# Side-chain swaps in a nanobody directed at ribosomal protein L24

The nanobody studied here covers a patch of loops and strands on the 50S ribosomal protein L24 of Sulfolobales. One stretch of this surface presents an aspartate, an asparagine and two phenylalanines flanking a glycine, while a second offers exposed backbone and basic side chains.

Target sequence: MDKVKVVARLSNDLIKEYNIKRITVRKDDTVRVIRGDNFGFEGKVTQVYHDTGRIAIEGLTRKKSDGTPIYIRVHASKVEITKLNTNDPRRREIINRISSSKKGGSKER

Starting nanobody: EVQLVESGGGLVQAGESLRLSCAASGSTSNIIYTGWYRQPPGKQREGVAAISRGDTTHYAESVKGRFAISKANAKNTVYLQMNSLRPEDTAVYYCKVKQGASSYWGQGTQVTVSS

Computed backbone of the complex, before any changes:
């Protein structure tokens, strides 16, 4: 069983806020598409596909030949995260630890 | 059933400005996002700018600071202000709207920037 880490860059604002450039994408993160024919679409992640490195985004659908809507699966390299889901305490702990280790030299007196 | 008409393209010299318009008609309720795309000669179509129903905007890095997308909801029209034009901005420009799972494209307007 081979799983792929599904990693996306953070938006410039989030990089400034957290001092983290990239992170594993989670369900309910907010992302924006930065390449392809869905450029500029923004929404919450509804599903992460660890076998292909792709994600589904709420509201980003296309019609099948029979008219049924399906999610467009977007590769994580084509998106940036604009809001992190922090409902999971384990994720909050990981984010805080990474962010704190990068701030270790910020105190001066 | 959304019809889109782009206008405002033309031939200009480098450094000049153009404003493109994308007028939407037909069943225009529940359009969730409008985007401008361009197809340079011999190249694949690429995203340029987008505006959501909530007025959040996004731009390709190559146009950031030079182009501005806006909308006039009362006219069902989305604009692309293109300043400081360069020869590499030469392309057919298309607008696209997304209404639910459906997407609609205009027929395109040519922008040619000479040096």
């Amino acid at each position: 069983m081979d799983k792929v880490k599904v990693v996306a860059r953070l938006s410039n604002d989030l990089i400034k806020e957290y001092n983290i450039k990239r992170i594993t994408v989670r369900k309910d993160d907010t992302v924006r598409v930065i390449r392809g024919d869905n450029f500029g679409f923004e929404g919450k992640v509804t599903q992460v596909y660890h076998d292909t490195g792709r994600i589904a985004i709420e509201g980003l659908t296309r019609k099948k030949s029979d008219g049924t809507p399906i999610y467009i699966r977007v590769h994580a390299s084509k998106v940036e995260i604009t809001k992190l889901n922090t409902n999971d305490p384990r994720r909050r702990e990981i984010i805080n630890r990474i962010s704190s280790s990068k701030k270790g030299g910020s105190k001066e007196r | 059933e959304v019809q889109l008409v782009e206008s405002g393209g033309g031939l200009v010299q480098a450094g000049e400005s153009l404003r493109l318009s994308c007028a939407a008609s037909g069943s225009t309720s529940n359009i969730i996002y409008t985007g401008w795309y361009r197809q340079p000669p011999g190249k694949q179509r690429e995203g340029v700018a987008a505006i959501s129903r909530g007025d959040t905007t996004h731009y390709a890095e190559s146009v950031k600071g030079r182009f501005a997308i806006s909308k006039a909801n009362a006219k069902n029209t989305v604009y692309l202000q293109m300043n400081s034009l360069r020869p590499e901005d030469t392309a057919v420009y298309y607008c696209k709207v997304k209404q639910g799972a459906s997407s609609y494209w205009g027929q395109g307007t040519q922008v040619t920037v000479s040096s």

All structures and binding effects described here are computed, not measured. Residues are numbered sequentially along each chain, without an antibody scheme. Each mutant is built on, and compared with, the best design so far, called the template.

In the starting model, binder Y37, R45, K96 and W105 surround target D37. Binder I32, Y33, A50 and H58 lie over target F39, G40 and F41, while CDR3 reaches along the target from L60 to K63. Swaps always refer to the binder.

## 1. K98T and S102Q

In the modelled complex, the K98T/S102Q mutant binds less favorably than the template. K98 in CDR3 lies against target L60 and hydrogen-bonds to the T61 backbone, which threonine seems too short to reach. Q102 still touches target K63 but lacks serine's hydrogen bond, so either swap could contribute.

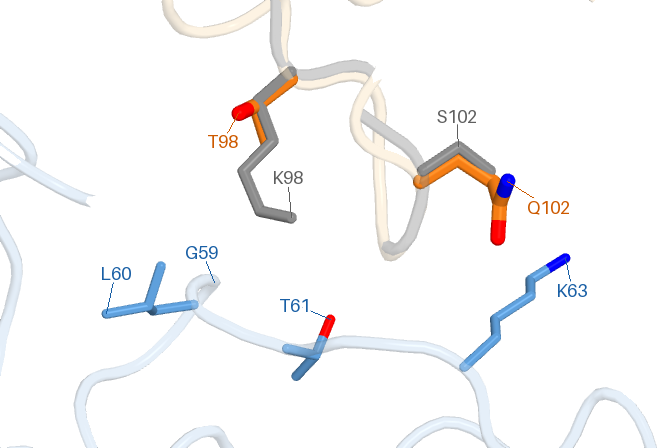
K98T and S102Q near target G59, L60, T61 and K63, with old side chains gray, new ones orange and target residues blue. Dashes in these pictures mark polar contacts in a single prediction; the description keeps to bonds found in a majority of the models.

## 2. Y33F and A50L

For Y33F with A50L, binding is expected to fall sharply. Y33 in CDR1 hydrogen-bonds to the backbone of target F39, and A50 in CDR2 sits against target G40. The mutant cannot be placed reliably on the target, so a missing hydroxyl and crowding by leucine are only possible explanations.

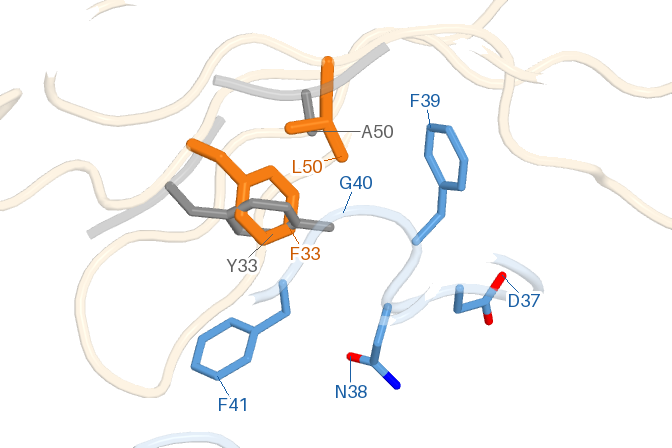
Y33F and A50L beside the target stretch from D37 to F41.

## 3. I32V and S102Y

In the I32V/S102Y mutant, the predicted interaction is greatly weakened. The shorter V32 in CDR1 keeps little of isoleucine's contact with target F41, and Y102 rests on target K63 without the hydrogen bond. Binder Y33 also leaves target G40. These modest changes do not readily explain so large a loss.

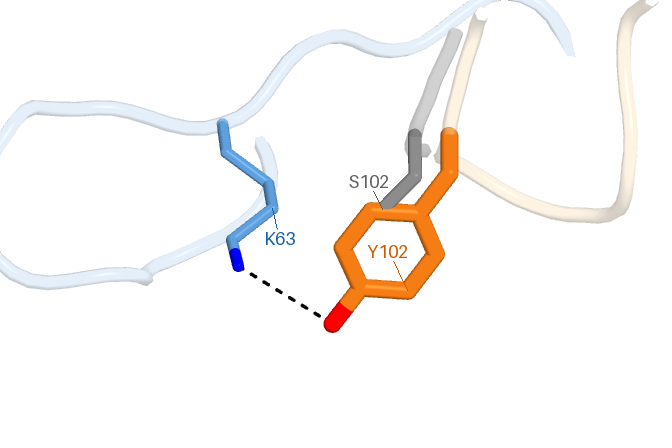
S102Y beside target K63.

## 4. Y59T and S102G

If Y59T and S102G are applied, computed binding stays about level, and the template is retained. Position 59 in CDR2 only grazes target F39 with either residue. Glycine gives up the hydrogen bond to target K63, suggesting that this bond contributes little.

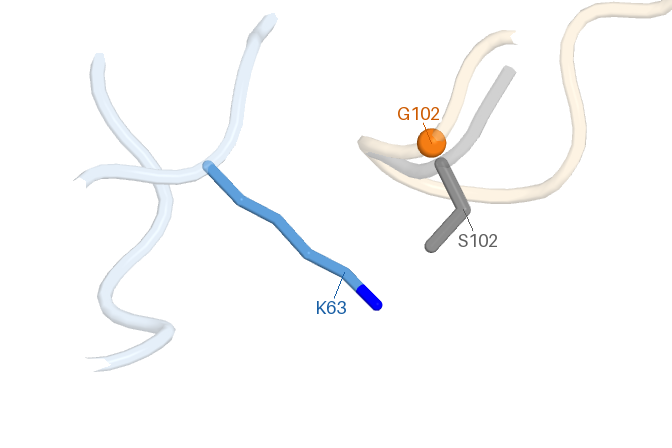
S102G near target K63.

## 5. I32L and A50P

The I32L/A50P mutant is predicted to be a looser binder than the template. L32 leaves target F41 and merely brushes G59, while P50 touches target F39 as well as G40. Binder Y33 loses its bond to the target F39 backbone, and binder H58 loses contact with target G40. The pair may therefore disturb the seating of its neighbors.

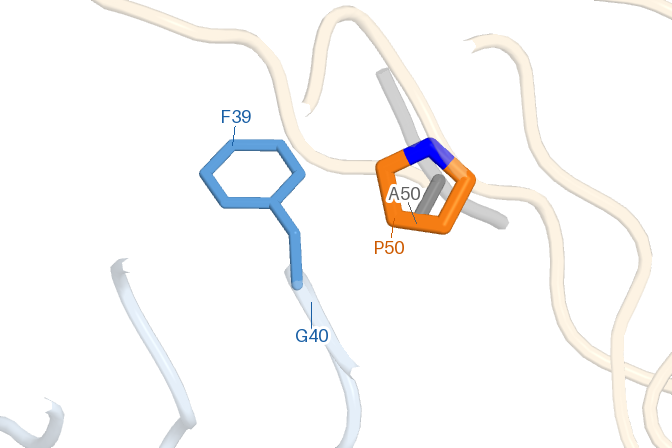
A50P against target F39 and G40.

## 6. N30G and R53S

Modelled with the target, the N30G/R53S mutant binds more favorably and becomes the template. Neither position 30 in CDR1 nor position 53 in CDR2 makes lasting contact with the target, before or after, so the contacts leave this gain unexplained.

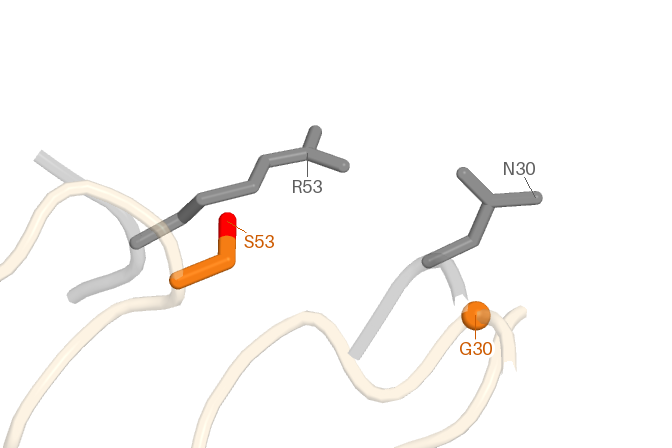
N30G and R53S, with no target residue close enough to draw.

## 7. H58E

For H58E, the model expects a steep drop in binding. In the template, this CDR2 histidine hydrogen-bonds to target R32 and lies against R32, F39 and G40. Glutamate could in principle pair with the arginine, yet no dependable bound arrangement emerges. A flexible, charged side chain may be a poor substitute for a ring here.

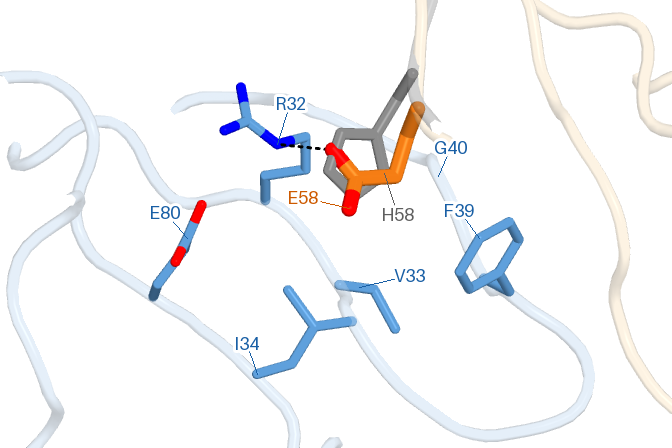
H58E near target R32, I34, F39, G40 and E80.

## 8. H58Y

With H58Y, the predicted interaction is strengthened, and the swap is carried forward. Tyrosine loses the hydrogen bond to target R32 but keeps the packing against R32, F39 and G40 and extends it to I34. Fuller coverage of this partly nonpolar patch appears to outweigh the bond.

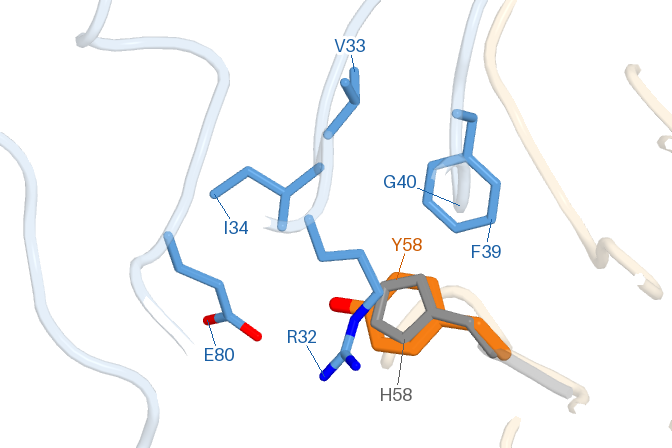
H58Y against target R32, I34, F39 and G40.

## 9. G30N and Y58F

Applying G30N and Y58F should leave binding about flat, according to the model, so the template stands. F58 touches the same four target residues as tyrosine, and the restored N30 has no stable contact. Neither the hydroxyl at 58 nor glycine at 30 seems essential.

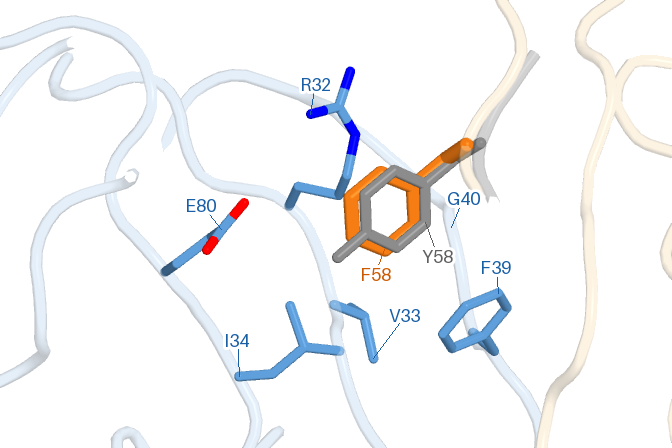
Y58F beside target R32, I34, F39 and G40.

## 10. Y58Q and K98T

Y58Q with K98T is predicted to bind far more loosely than the template. Q58 gains a hydrogen bond to the backbone of target V33 but loses I34. T98 gives up target L60 and T61 and only skims F41, although binder Y33 regains contact with target G40. Both mutants carrying K98T fare poorly, but neither separates it from its partner swap.

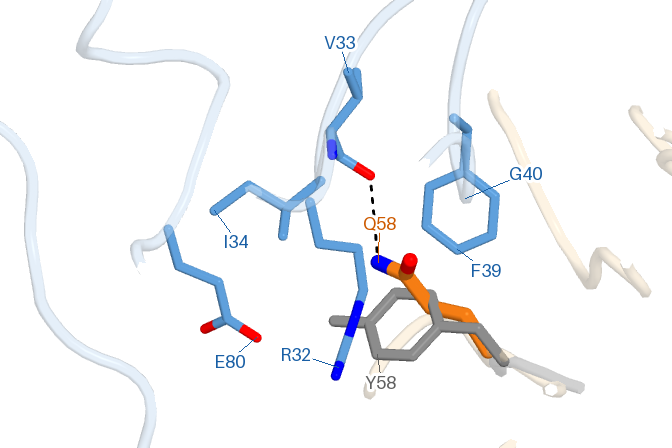
Y58Q near target R32, V33, I34, F39 and G40.

## 11. Y59T and A101P

In the computed complex, the Y59T/A101P mutant binds about as favorably as the template, which is kept. Position 59 remains at the margin of target F39. Proline in CDR3 preserves alanine's contacts with target T61, R62, K63 and P69, consistent with a site that accepts compact residues.

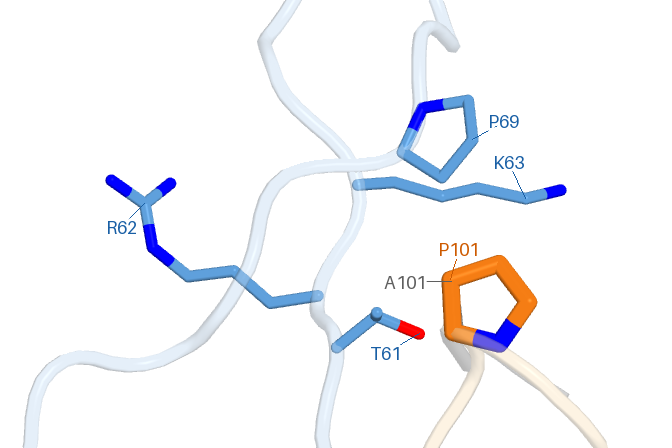
A101P against target T61, R62, K63 and P69.

## 12. S102N

For S102N, binding is expected to hold, and the template is unchanged. Asparagine rests against target K63 without serine's hydrogen bond. This single swap supports the inference that the bond is dispensable.

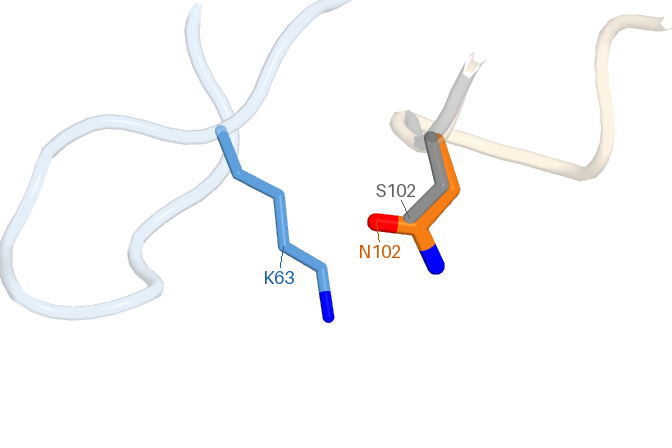
S102N beside target K63.

## 13. I32K and A101S

In the I32K/A101S mutant, the modelled interaction is roughly preserved, and neither swap is adopted. I32 only brushes target F41 and G59 in this template, so lysine forfeits little by making no lasting contact. S101 hydrogen-bonds to target T61 and forms a backbone-to-backbone bond with K63, but loses P69. The new bonds may simply offset that loss and the cost of displacing water.

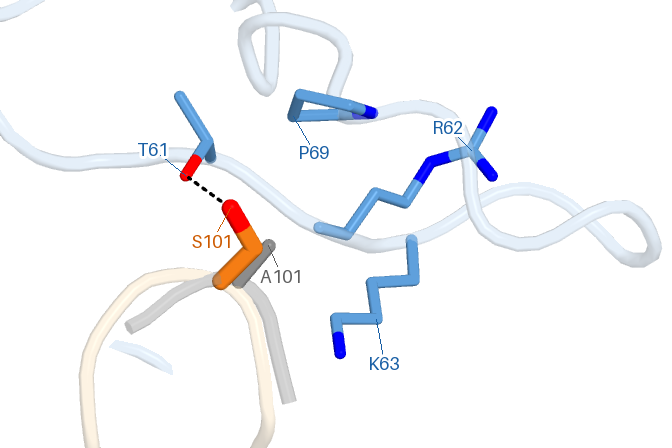
A101S near target T61, R62, K63 and P69.

## 14. Y58F

If Y58F is applied alone, predicted binding stays essentially flat, and tyrosine remains in the template. Phenylalanine covers target R32, I34, F39 and G40 as before, and binder Y33 picks up target G40. The ring, rather than its hydroxyl, appears to do the work.

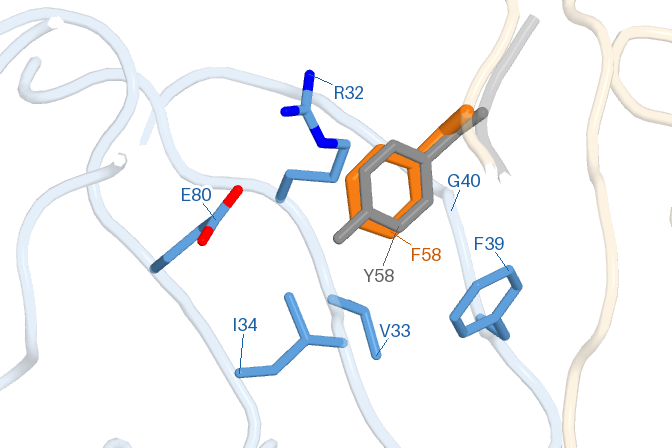
Y58F against target R32, I34, F39 and G40.

## 15. Y33H and K98R

The Y33H/K98R mutant is predicted to be the tighter binder and replaces the template. H33 hydrogen-bonds to the backbone of both target F39 and F41, where tyrosine bonds only to F39. R98 keeps lysine's contacts with target L60 and T61, adding a hydrogen bond to N38 and packing against F41. Binder S102 loses its bond to target K63.

Histidine's two ring nitrogens and arginine's broad guanidinium group plausibly suit a surface that mixes exposed backbone with aromatic rings. The contribution of each swap is unresolved.

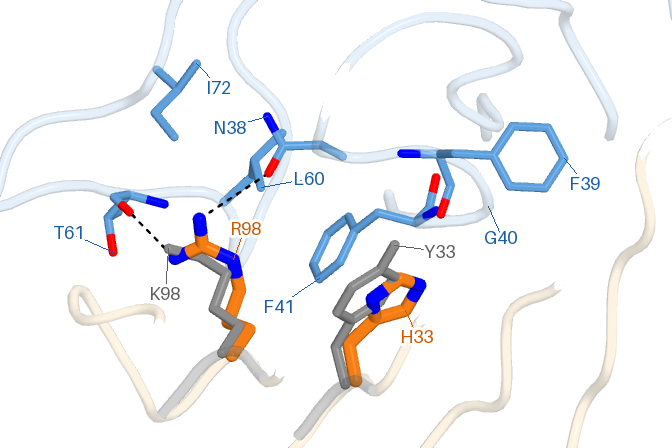
K98R and Y33H among target N38, F39, G40, F41, L60 and T61.

## 16. Y58W and G100I

In the model, the Y58W/G100I mutant binds far less favorably than the template. Tryptophan, though larger, loses target I34, and I100 in CDR3 only grazes target T61. Binder R98 loses its bond to target N38, while binder A101 leaves target T61 and gains a backbone bond with K63. An oversized ring, the loss of glycine's flexibility, or both could be responsible.

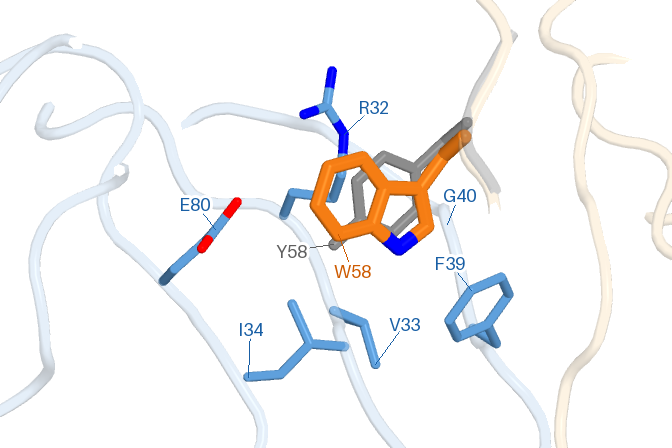
Y58W near target R32, I34, F39 and G40.

## 17. Y58F and S102E

For Y58F with S102E, the model expects little change in binding, and the template stays. F58 again reproduces tyrosine's packing. E102 forms a salt bridge with target K63, which serine now hardly reaches, but the pair brings no evident benefit, perhaps because water competes for both charges.

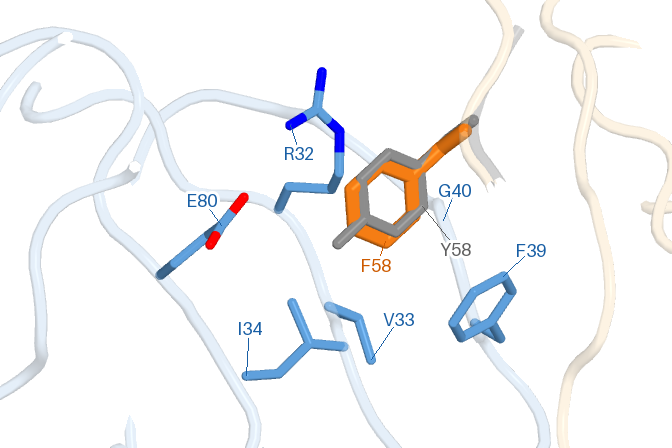
Y58F alongside target R32, I34, F39 and G40.

## 18. Y58G and S102E

In the Y58G/S102E mutant, the computed interaction is severely weakened. E102 again pairs with target K63, but G58 loses target R32, I34 and G40 and scarcely meets F39. This mutant differs from the preceding one only at position 58, which ties the loss to removal of the aromatic side chain.

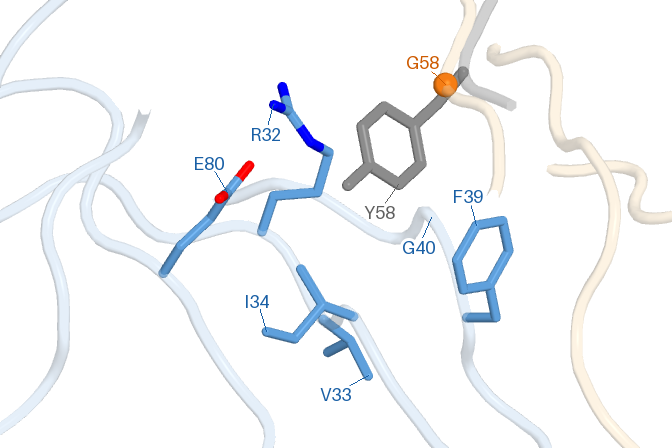
Y58G near target R32, I34, F39 and G40.

## The resulting design and what the target favors

The best design is mutant 15, which carries N30G, Y33H, R53S, H58Y and K98R and is predicted to bind far better than the starting nanobody.

Final sequence: EVQLVESGGGLVQAGESLRLSCAASGSTSGIIHTGWYRQPPGKQREGVAAISSGDTTYYAESVKGRFAISKANAKNTVYLQMNSLRPEDTAVYYCKVRQGASSYWGQGTQVTVSS

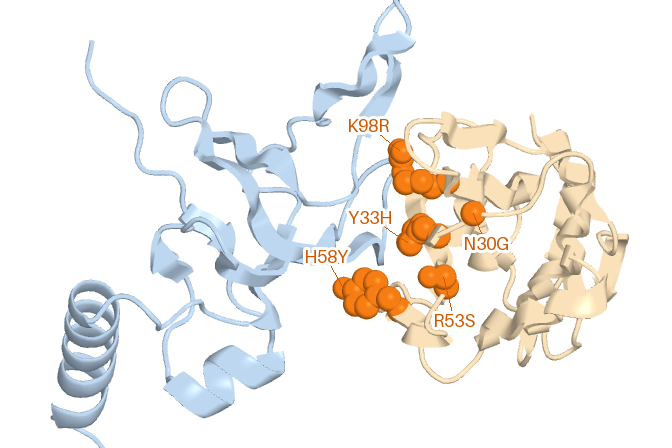
The final complex, with the target pale blue, the binder pale orange and side chains that differ from the start as orange spheres.

The final interface is modelled with confidence. Binder Y37, R45, K96 and W105 still surround target D37 through backbone hydrogen bonds, a salt bridge and packing, although no swap tests their importance.

The clearest predicted preference is for tyrosine or phenylalanine at binder position 58, spanning target R32, I34, F39 and G40. The predictions also favor binder H33 and R98 together, which bond to target N38 and the backbone of F39, F41 and T61. N30G and R53S help as a pair without steady contact, and glycine at 30 appears optional. Binder position 101 accepts alanine, proline or serine, and 102 tolerates serine, glycine, asparagine or glutamate, with no evident reward for extra polar bonds at either.

The predictions argue against glutamate or glycine at binder position 58. They also disfavor Y58Q, Y58W, K98T, G100I, Y33F, I32V, I32L, S102Y, S102Q and leucine or proline at 50, although these occur only in pairs and none can be blamed alone.